Client: The target is the anti-sigma-F factor Fin from Alicyclobacillus. The site is mostly helical, with a short stretch of strand and several loops.

Target sequence: MRFEYVCRYCRQKIGAVENPRWSLGDAMERLGLHHLDPDHQQDVIRPREDQIEIQTVCDTCEQAVARHPELLLEGSIIQ

Starting minibinder, 70 residues: MNPNVWIFFKIVLSQAQRISRREFRRALDIVDELLDEMDFDEAEEKQARRVKRTIRRLKRVLDELEEEEN

Modelled complex:
């Protein structure tokens, strides 16, 4: 199964991992998604034609959050 | 095997505007606990301290938002 990581905020492709032996459940455990409620797991995991898209954050956007966390939490738009 | 805490933290950040403040705070607490439980080398320890600082700043903003509602 192929997993593609995409930044939610800038929408750039961050990278991909392909492992034909991994089930969706295996990926969820390695990503820690089992700690999230099922409804939120569905927001993170996006099925596509022949791959699964994972909503995450790139390093640049993470650094912006670290610098200005109020922009993330008070608004729906990140600069 | 431990989950990849670095990517899990980034996934939590991606959900910040989609989940409740209570759920977001709980997810940040889980990241914080995972960081305390894992064995890291020197470079990873430095990254863990950066993540913990970011979590602390995020929790402070969450606290301020709760005060404004009162």
């Amino acid at each position: 199964m192929r997993f593609e990581y995409v930044c939610r905020y800038c929408r750039q492709k961050i990278g991909a991992v392909e492992n034909p032996r991994w089930s969706l459940g295996d990926a969820m455990e390695r990503l820690g998604l089992h700690h999230l409620d099922p409804d939120h797991q569905q927001d993170v995991i996006r099925p596509r034609e022949d791959q699964i898209e994972i909503q995450t954050v790139c390093d640049t956007c993470e650094q912006a959050v670290a610098r200005h966390p109020e922009l993330l939490l008070e608004g729906s738009i990140i600069q | 095997m431990n989950p990849n805490v670095w990517i899990f933290f980034k996934i939590v950040l991606s959900q910040a505007q989609r989940i409740s403040r209570r759920e977001f705070r709980r997810a940040l607490d889980i990241v914080d606990e995972l960081l305390d439980e894992m064995d890291f080398d020197e470079a990873e320890e430095k990254q863990a301290r950066r993540v913990k600082r970011t979590i602390r700043r995020l929790k402070r903003v969450l606290d301020e938002l709760e005060e404004e509602e009162n």

How does the binder sit?

Consultant: Its first helix lies against hydrophobic and charged parts of the site, its second meets target His35 and His40, and its third covers a patch around target Pro69 and Leu73. All structures and binding outcomes here are computed, not measured. Each variant is built on and compared with the reference, meaning the best design so far.

Client: What happens with binder Asn4 to Phe, Ser14 to Arg and Thr54 to Ile?

Consultant: The variant ranks far worse. In the reference, Asn4 makes a backbone hydrogen bond with target Arg30, Ser14 nestles against target Arg8 and Thr56, and Thr54 rests on target Ala66. The variant cannot be placed reliably on the target. Arginine may be too bulky for the serine's spot, but no edit is isolated.

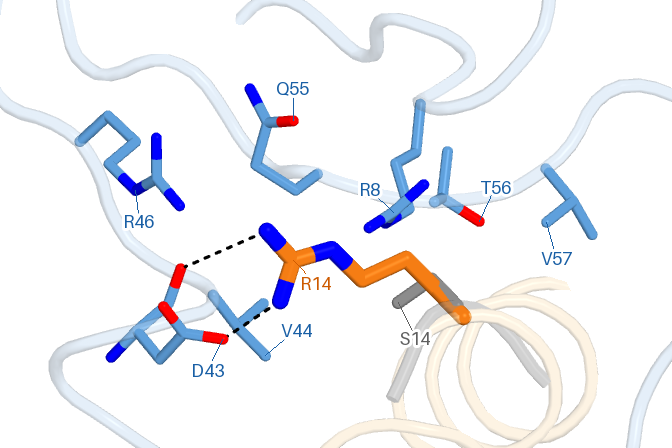
Binder Ser14 to Arg near target Arg8, Gln55 and Thr56, with the old side chain gray, the new one orange and target residues blue. The close-ups each come from a single predicted structure, whose polar contacts are dashed; only those that persist from model to model count as bonds in the text.

Client: And Asn4 to Asp with Lys10 to Arg?

Consultant: Predicted affinity is about the same, so the reference stays. Binder Asp4 keeps the backbone bond to target Arg30, and binder Arg10 keeps the salt bridges to target Asp59 and Glu62 while also touching Val57. Either positive side chain seems to suit that acidic pair.

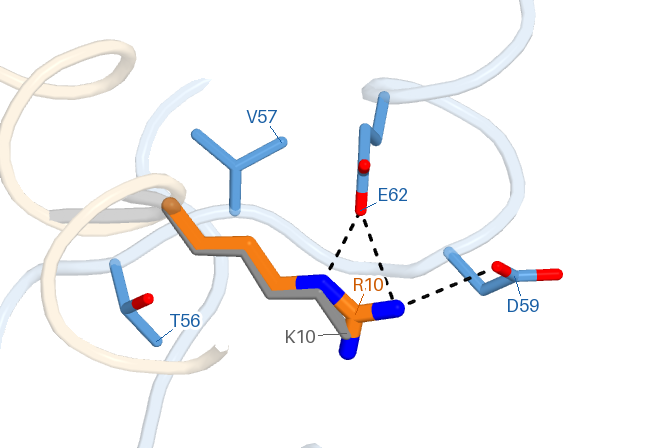
Binder Lys10 to Arg beside target Val57, Asp59 and Glu62.

Client: How about Arg18 to Glu, Ile30 to Gln and Thr54 to Phe?

Consultant: It ranks about level and is not kept. Glu18 turns a like-charge approach to target Arg8 into a salt bridge, but lies near the target's negative Asp43. Gln30 hydrogen-bonds to target His35, and Phe54 spreads over target Glu62, Val65 and Ala66. Packing elsewhere on target Glu62 and Pro69 is lost, so gains and losses may cancel.

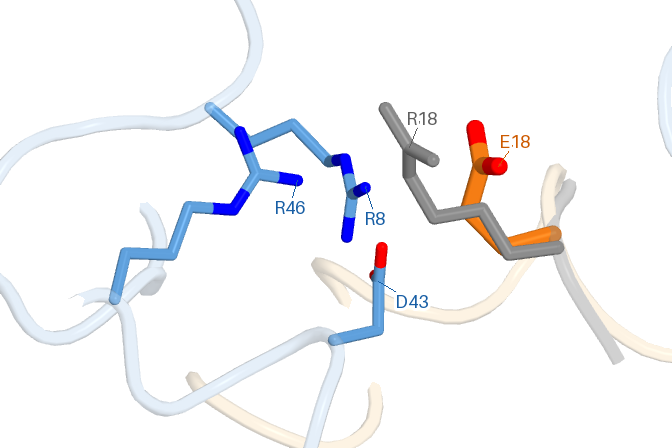
Binder Arg18 to Glu among target Arg8, Asp43 and Arg46.

Client: What does Ile19 to Met do?

Consultant: Predicted affinity rises, and this becomes the reference. Both side chains, in the loop after the first helix, lean on target His40. Binder Gln15 now settles against target His40 and Asp43, although binder Leu13 and Glu23 lose some packing. Flexible, unbranched methionine may let its neighbours fit better.

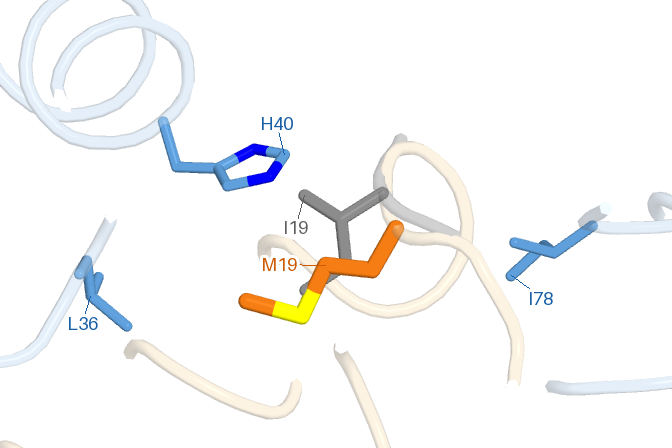
Binder Ile19 to Met near target Leu36 and His40.

Client: And Arg18 to Pro?

Consultant: The ranking hardly moves, and Arg18 stays. In this reference it forms a salt bridge with target Asp43 but sits near the positive target Arg8. Proline, at the end of the first helix, simply rests against Arg8. Removing an attraction and a repulsion together may be an even trade.

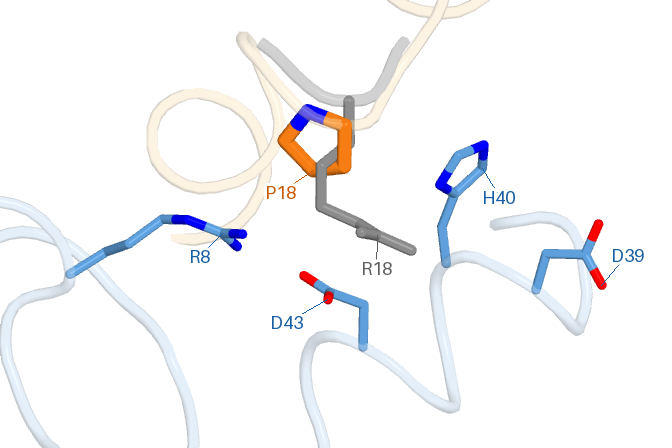
Binder Arg18 to Pro near target Arg8, His40 and Asp43.

Client: What about Lys10 to Glu with Leu62 to Ala?

Consultant: Predicted affinity falls. Binder position 10 swaps its salt bridges with target Asp59 and Glu62 for like-charge repulsion. In the third helix, Ala62 scarcely reaches target Leu73, and binder Leu58 loses its hold there too. Either loss could account for the drop.

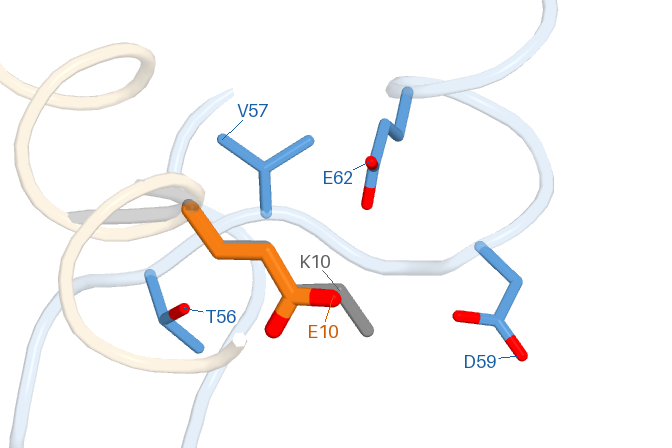
Binder Lys10 to Glu beside target Asp59 and Glu62.

Client: How do Ile7 to Lys, Phe9 to Leu and Met19 to Val fare?

Consultant: They rank far worse, with no dependable bound arrangement. In the reference, Ile7 touches target Tyr5 and Leu31, Phe9 touches target Glu62, and Met19 touches target His40. Placing a charge against hydrophobic Leu31 could be costly, though the other edits may contribute.

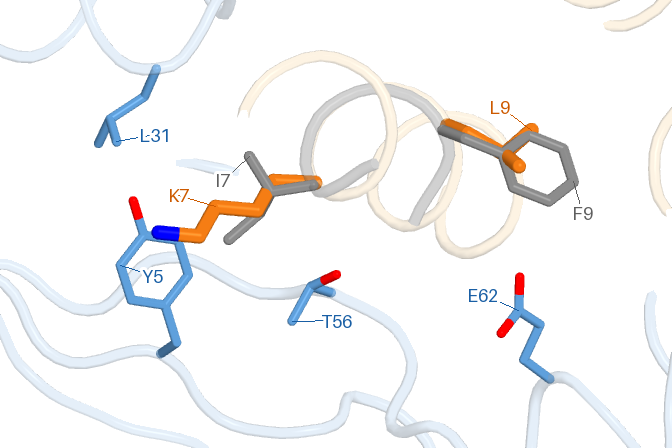
Binder Ile7 to Lys and Phe9 to Leu near target Tyr5, Leu31 and Glu62.

Client: And Glu69 to Gln?

Consultant: Predicted affinity is essentially unchanged, and the edit is dropped. Neither residue, at the end of the binder's third helix, makes lasting contact with the target, which probably explains why the charge matters little.

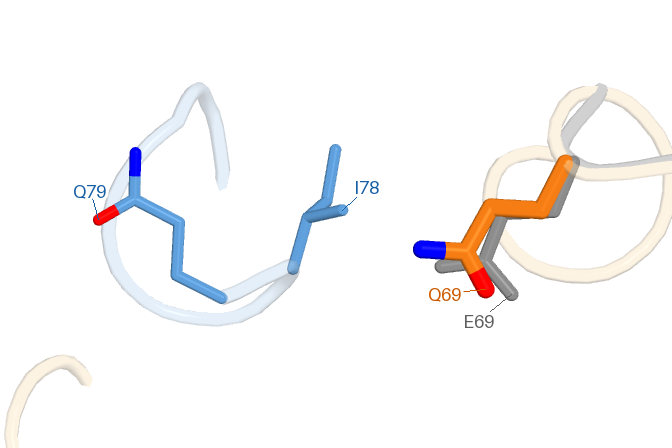
Binder Glu69 to Gln with target Ile78 and Gln79.

Client: What comes of Ser14 to Tyr?

Consultant: Predicted affinity falls sharply. Tyrosine reaches target Val44 and hydrogen-bonds to target Arg46, but the serine's bonds to target Arg8 and the Gln55 backbone disappear. Binder Leu13 also loses its backbone bond to target Tyr9, and binder Ile11 leaves target Leu31 and Thr56. Despite some new packing, the large ring seems to unseat the first helix.

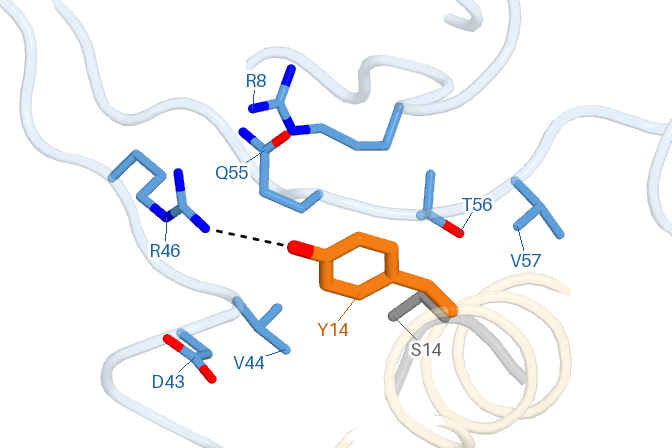
Binder Ser14 to Tyr among target Arg8, Val44, Arg46 and Gln55.

Client: And Leu58 to Ile?

Consultant: It ranks about the same, so leucine stays. From the third helix, leucine touches target Val65, Pro69 and Leu73, whereas isoleucine reaches only Val65. The contacts don't explain why that loss is tolerated.

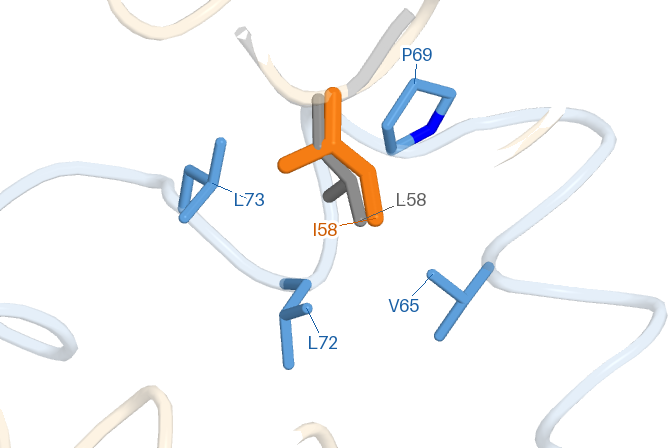
Binder Leu58 to Ile near target Val65, Pro69 and Leu73.

Client: What about Gln17 to Met, Arg18 to His and Met19 to Gln?

Consultant: That variant ranks worse. Met17 still touches target Leu72, but its side chain cannot donate glutamine's hydrogen bond to that backbone. His18 trades the salt bridge with target Asp43 for a hydrogen bond to target Arg8. Gln19 stays on target His40, while binder Gln15 leaves it. Since position 18 tolerates other replacements, I suspect 17 or 19.

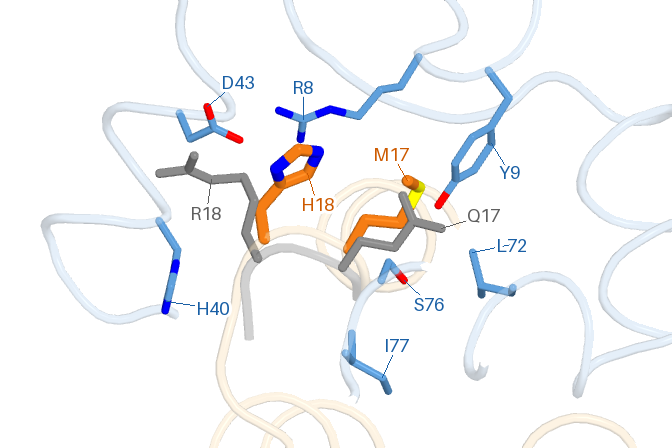
Binder Gln17 to Met and Arg18 to His near target Arg8, Asp43 and Leu72.

Client: And Pro3 to Tyr, Ser14 to Tyr and Arg26 to Thr together?

Consultant: There is a large fall in predicted affinity. Binder position 3 loses its contact with target Gly32, and position 26 its faint one with target Asp37. Tyr14 hydrogen-bonds to target Asp43 and Arg46, yet the same first-helix contacts vanish as before. Ser14 to Tyr ranks far worse alone, so it is probably the main cause.

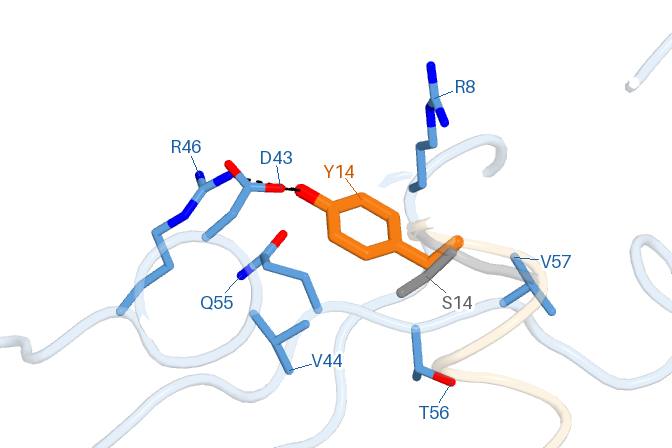
Binder Ser14 to Tyr among target Arg8, Asp43, Arg46 and Thr56.

Client: How does Met19 to Val with Ile30 to Ala compare?

Consultant: It ranks worse. Val19 still meets target His40, and Ala30 still meets target His35. However, binder Gln15 loses the packing on target His40 and Asp43 that comes with methionine. That fits a preference for Met19, though the smaller Ala30 may also cost something.

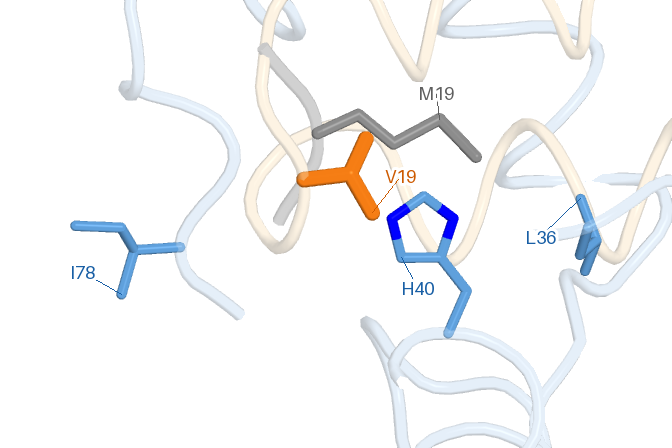
Binder Met19 to Val near target Leu36 and His40.

Client: What about Ile7 to Phe and Leu13 to Met?

Consultant: Predicted affinity falls. Phe7 keeps target Leu31 but loses target Tyr5, and binder Ile11 comes off target Thr56. Met13 keeps its backbone bond to target Tyr9 and adds packing on target Glu62 and Val65. Extra bulk may disturb the first helix, but the edits' effects cannot be separated.

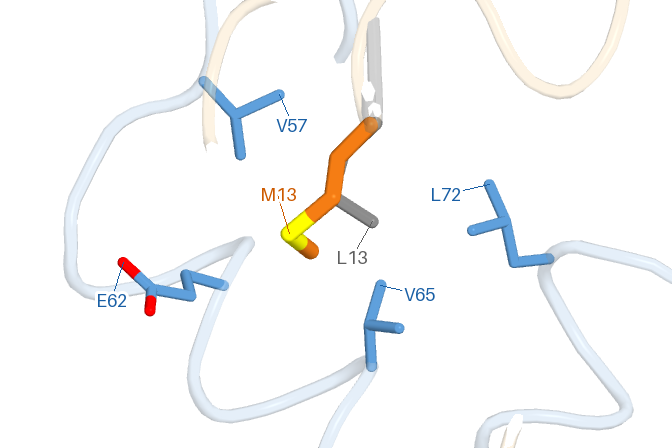
Binder Leu13 to Met near target Glu62 and Val65.

Client: And Gln17 to Arg with Glu64 to Arg?

Consultant: This ranks better, and both edits enter the reference. Gln17 hydrogen-bonds to the backbone of target Leu72, while Arg17 also reaches that of Leu71. In the third helix, Glu64 has no stable partner, whereas Arg64 forms a salt bridge with target Glu74. Arginine's reach and charge suit both carbonyls and acids, so either edit could be responsible.

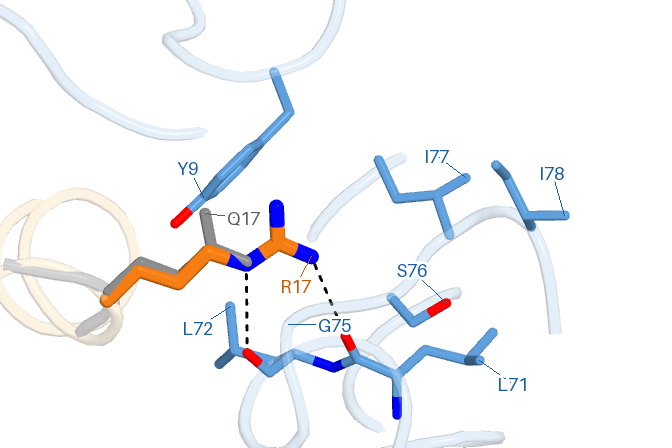
Binder Gln17 to Arg near target Tyr9, Leu71, Leu72 and Gly75.

Client: What happens with Met1 to Asn, Ile7 to Ala and Arg57 to Gly?

Consultant: Predicted affinity rises, and all three are carried forward. Binder position 1 only grazes the target near Glu29, before and after. Ala7 merely brushes target Leu31, where isoleucine packs. Gly57 gives up hydrogen bonds to the backbone of target Ala66 and Arg67, and most contact with Pro69. These losses do not explain the gain, and no single edit can be credited.

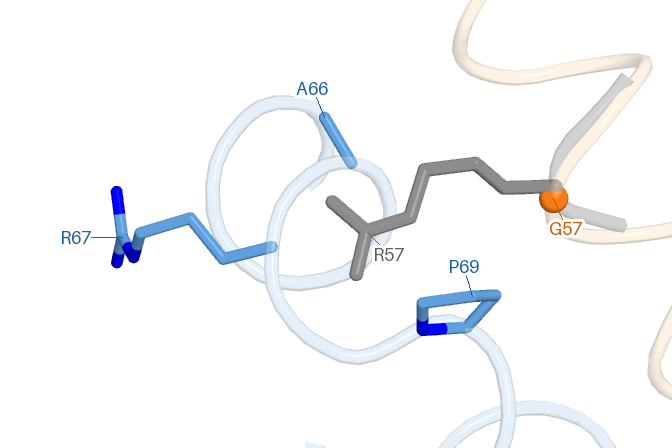
Binder Arg57 to Gly near target Ala66, Arg67 and Pro69.

Client: Which design is best overall?

Consultant: That one, which ranks far better than the start. It carries Met1 to Asn, Ile7 to Ala, Gln17 to Arg, Ile19 to Met, Arg57 to Gly and Glu64 to Arg, and its interface is predicted with confidence.

Final sequence: NNPNVWAFFKIVLSQARRMSRREFRRALDIVDELLDEMDFDEAEEKQARRVKRTIRGLKRVLDRLEEEEN

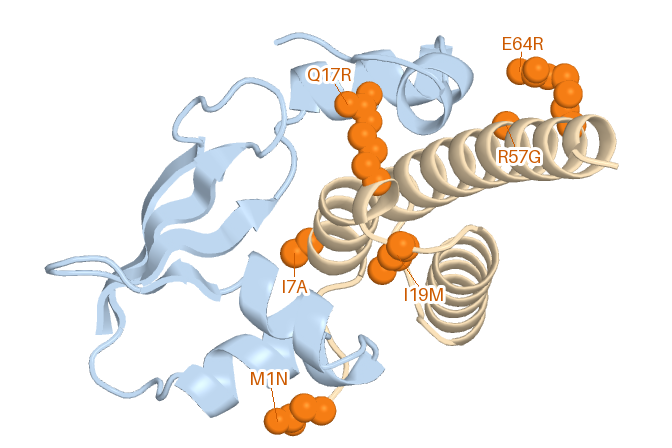
The whole final complex, with the target pale blue, the binder pale orange and side chains that differ from the start as orange spheres.

Client: So what does this target want from a binder?

Consultant: The predictions favor a closely seated first helix. Binder Phe8 and Ile11 cover the hydrophobic surface around target Leu31, small Ser14 bonds to target Arg8 and Gln55, and lysine or arginine at binder position 10 pairs with target Asp59 and Glu62. Binder Phe24, Leu58, Val61 and Leu62 form a hydrophobic cluster around target Leu73. Support for both hydrophobic patches comes mostly from modelled contacts.

Around that core, the predictions favor binder Met19 against target His40 and, as a pair, binder Arg17 at the target backbone near Leu72 and binder Arg64 at target Glu74. Binder positions 18 and 69 appear tolerant, and 7 and 57 can be small.

Above all, they argue against bulk at binder position 14, even when it adds contacts. Less certainly, since these come from combined edits, they disfavor an acid at 10, lysine or phenylalanine at 7, valine at 19 and alanine at 62.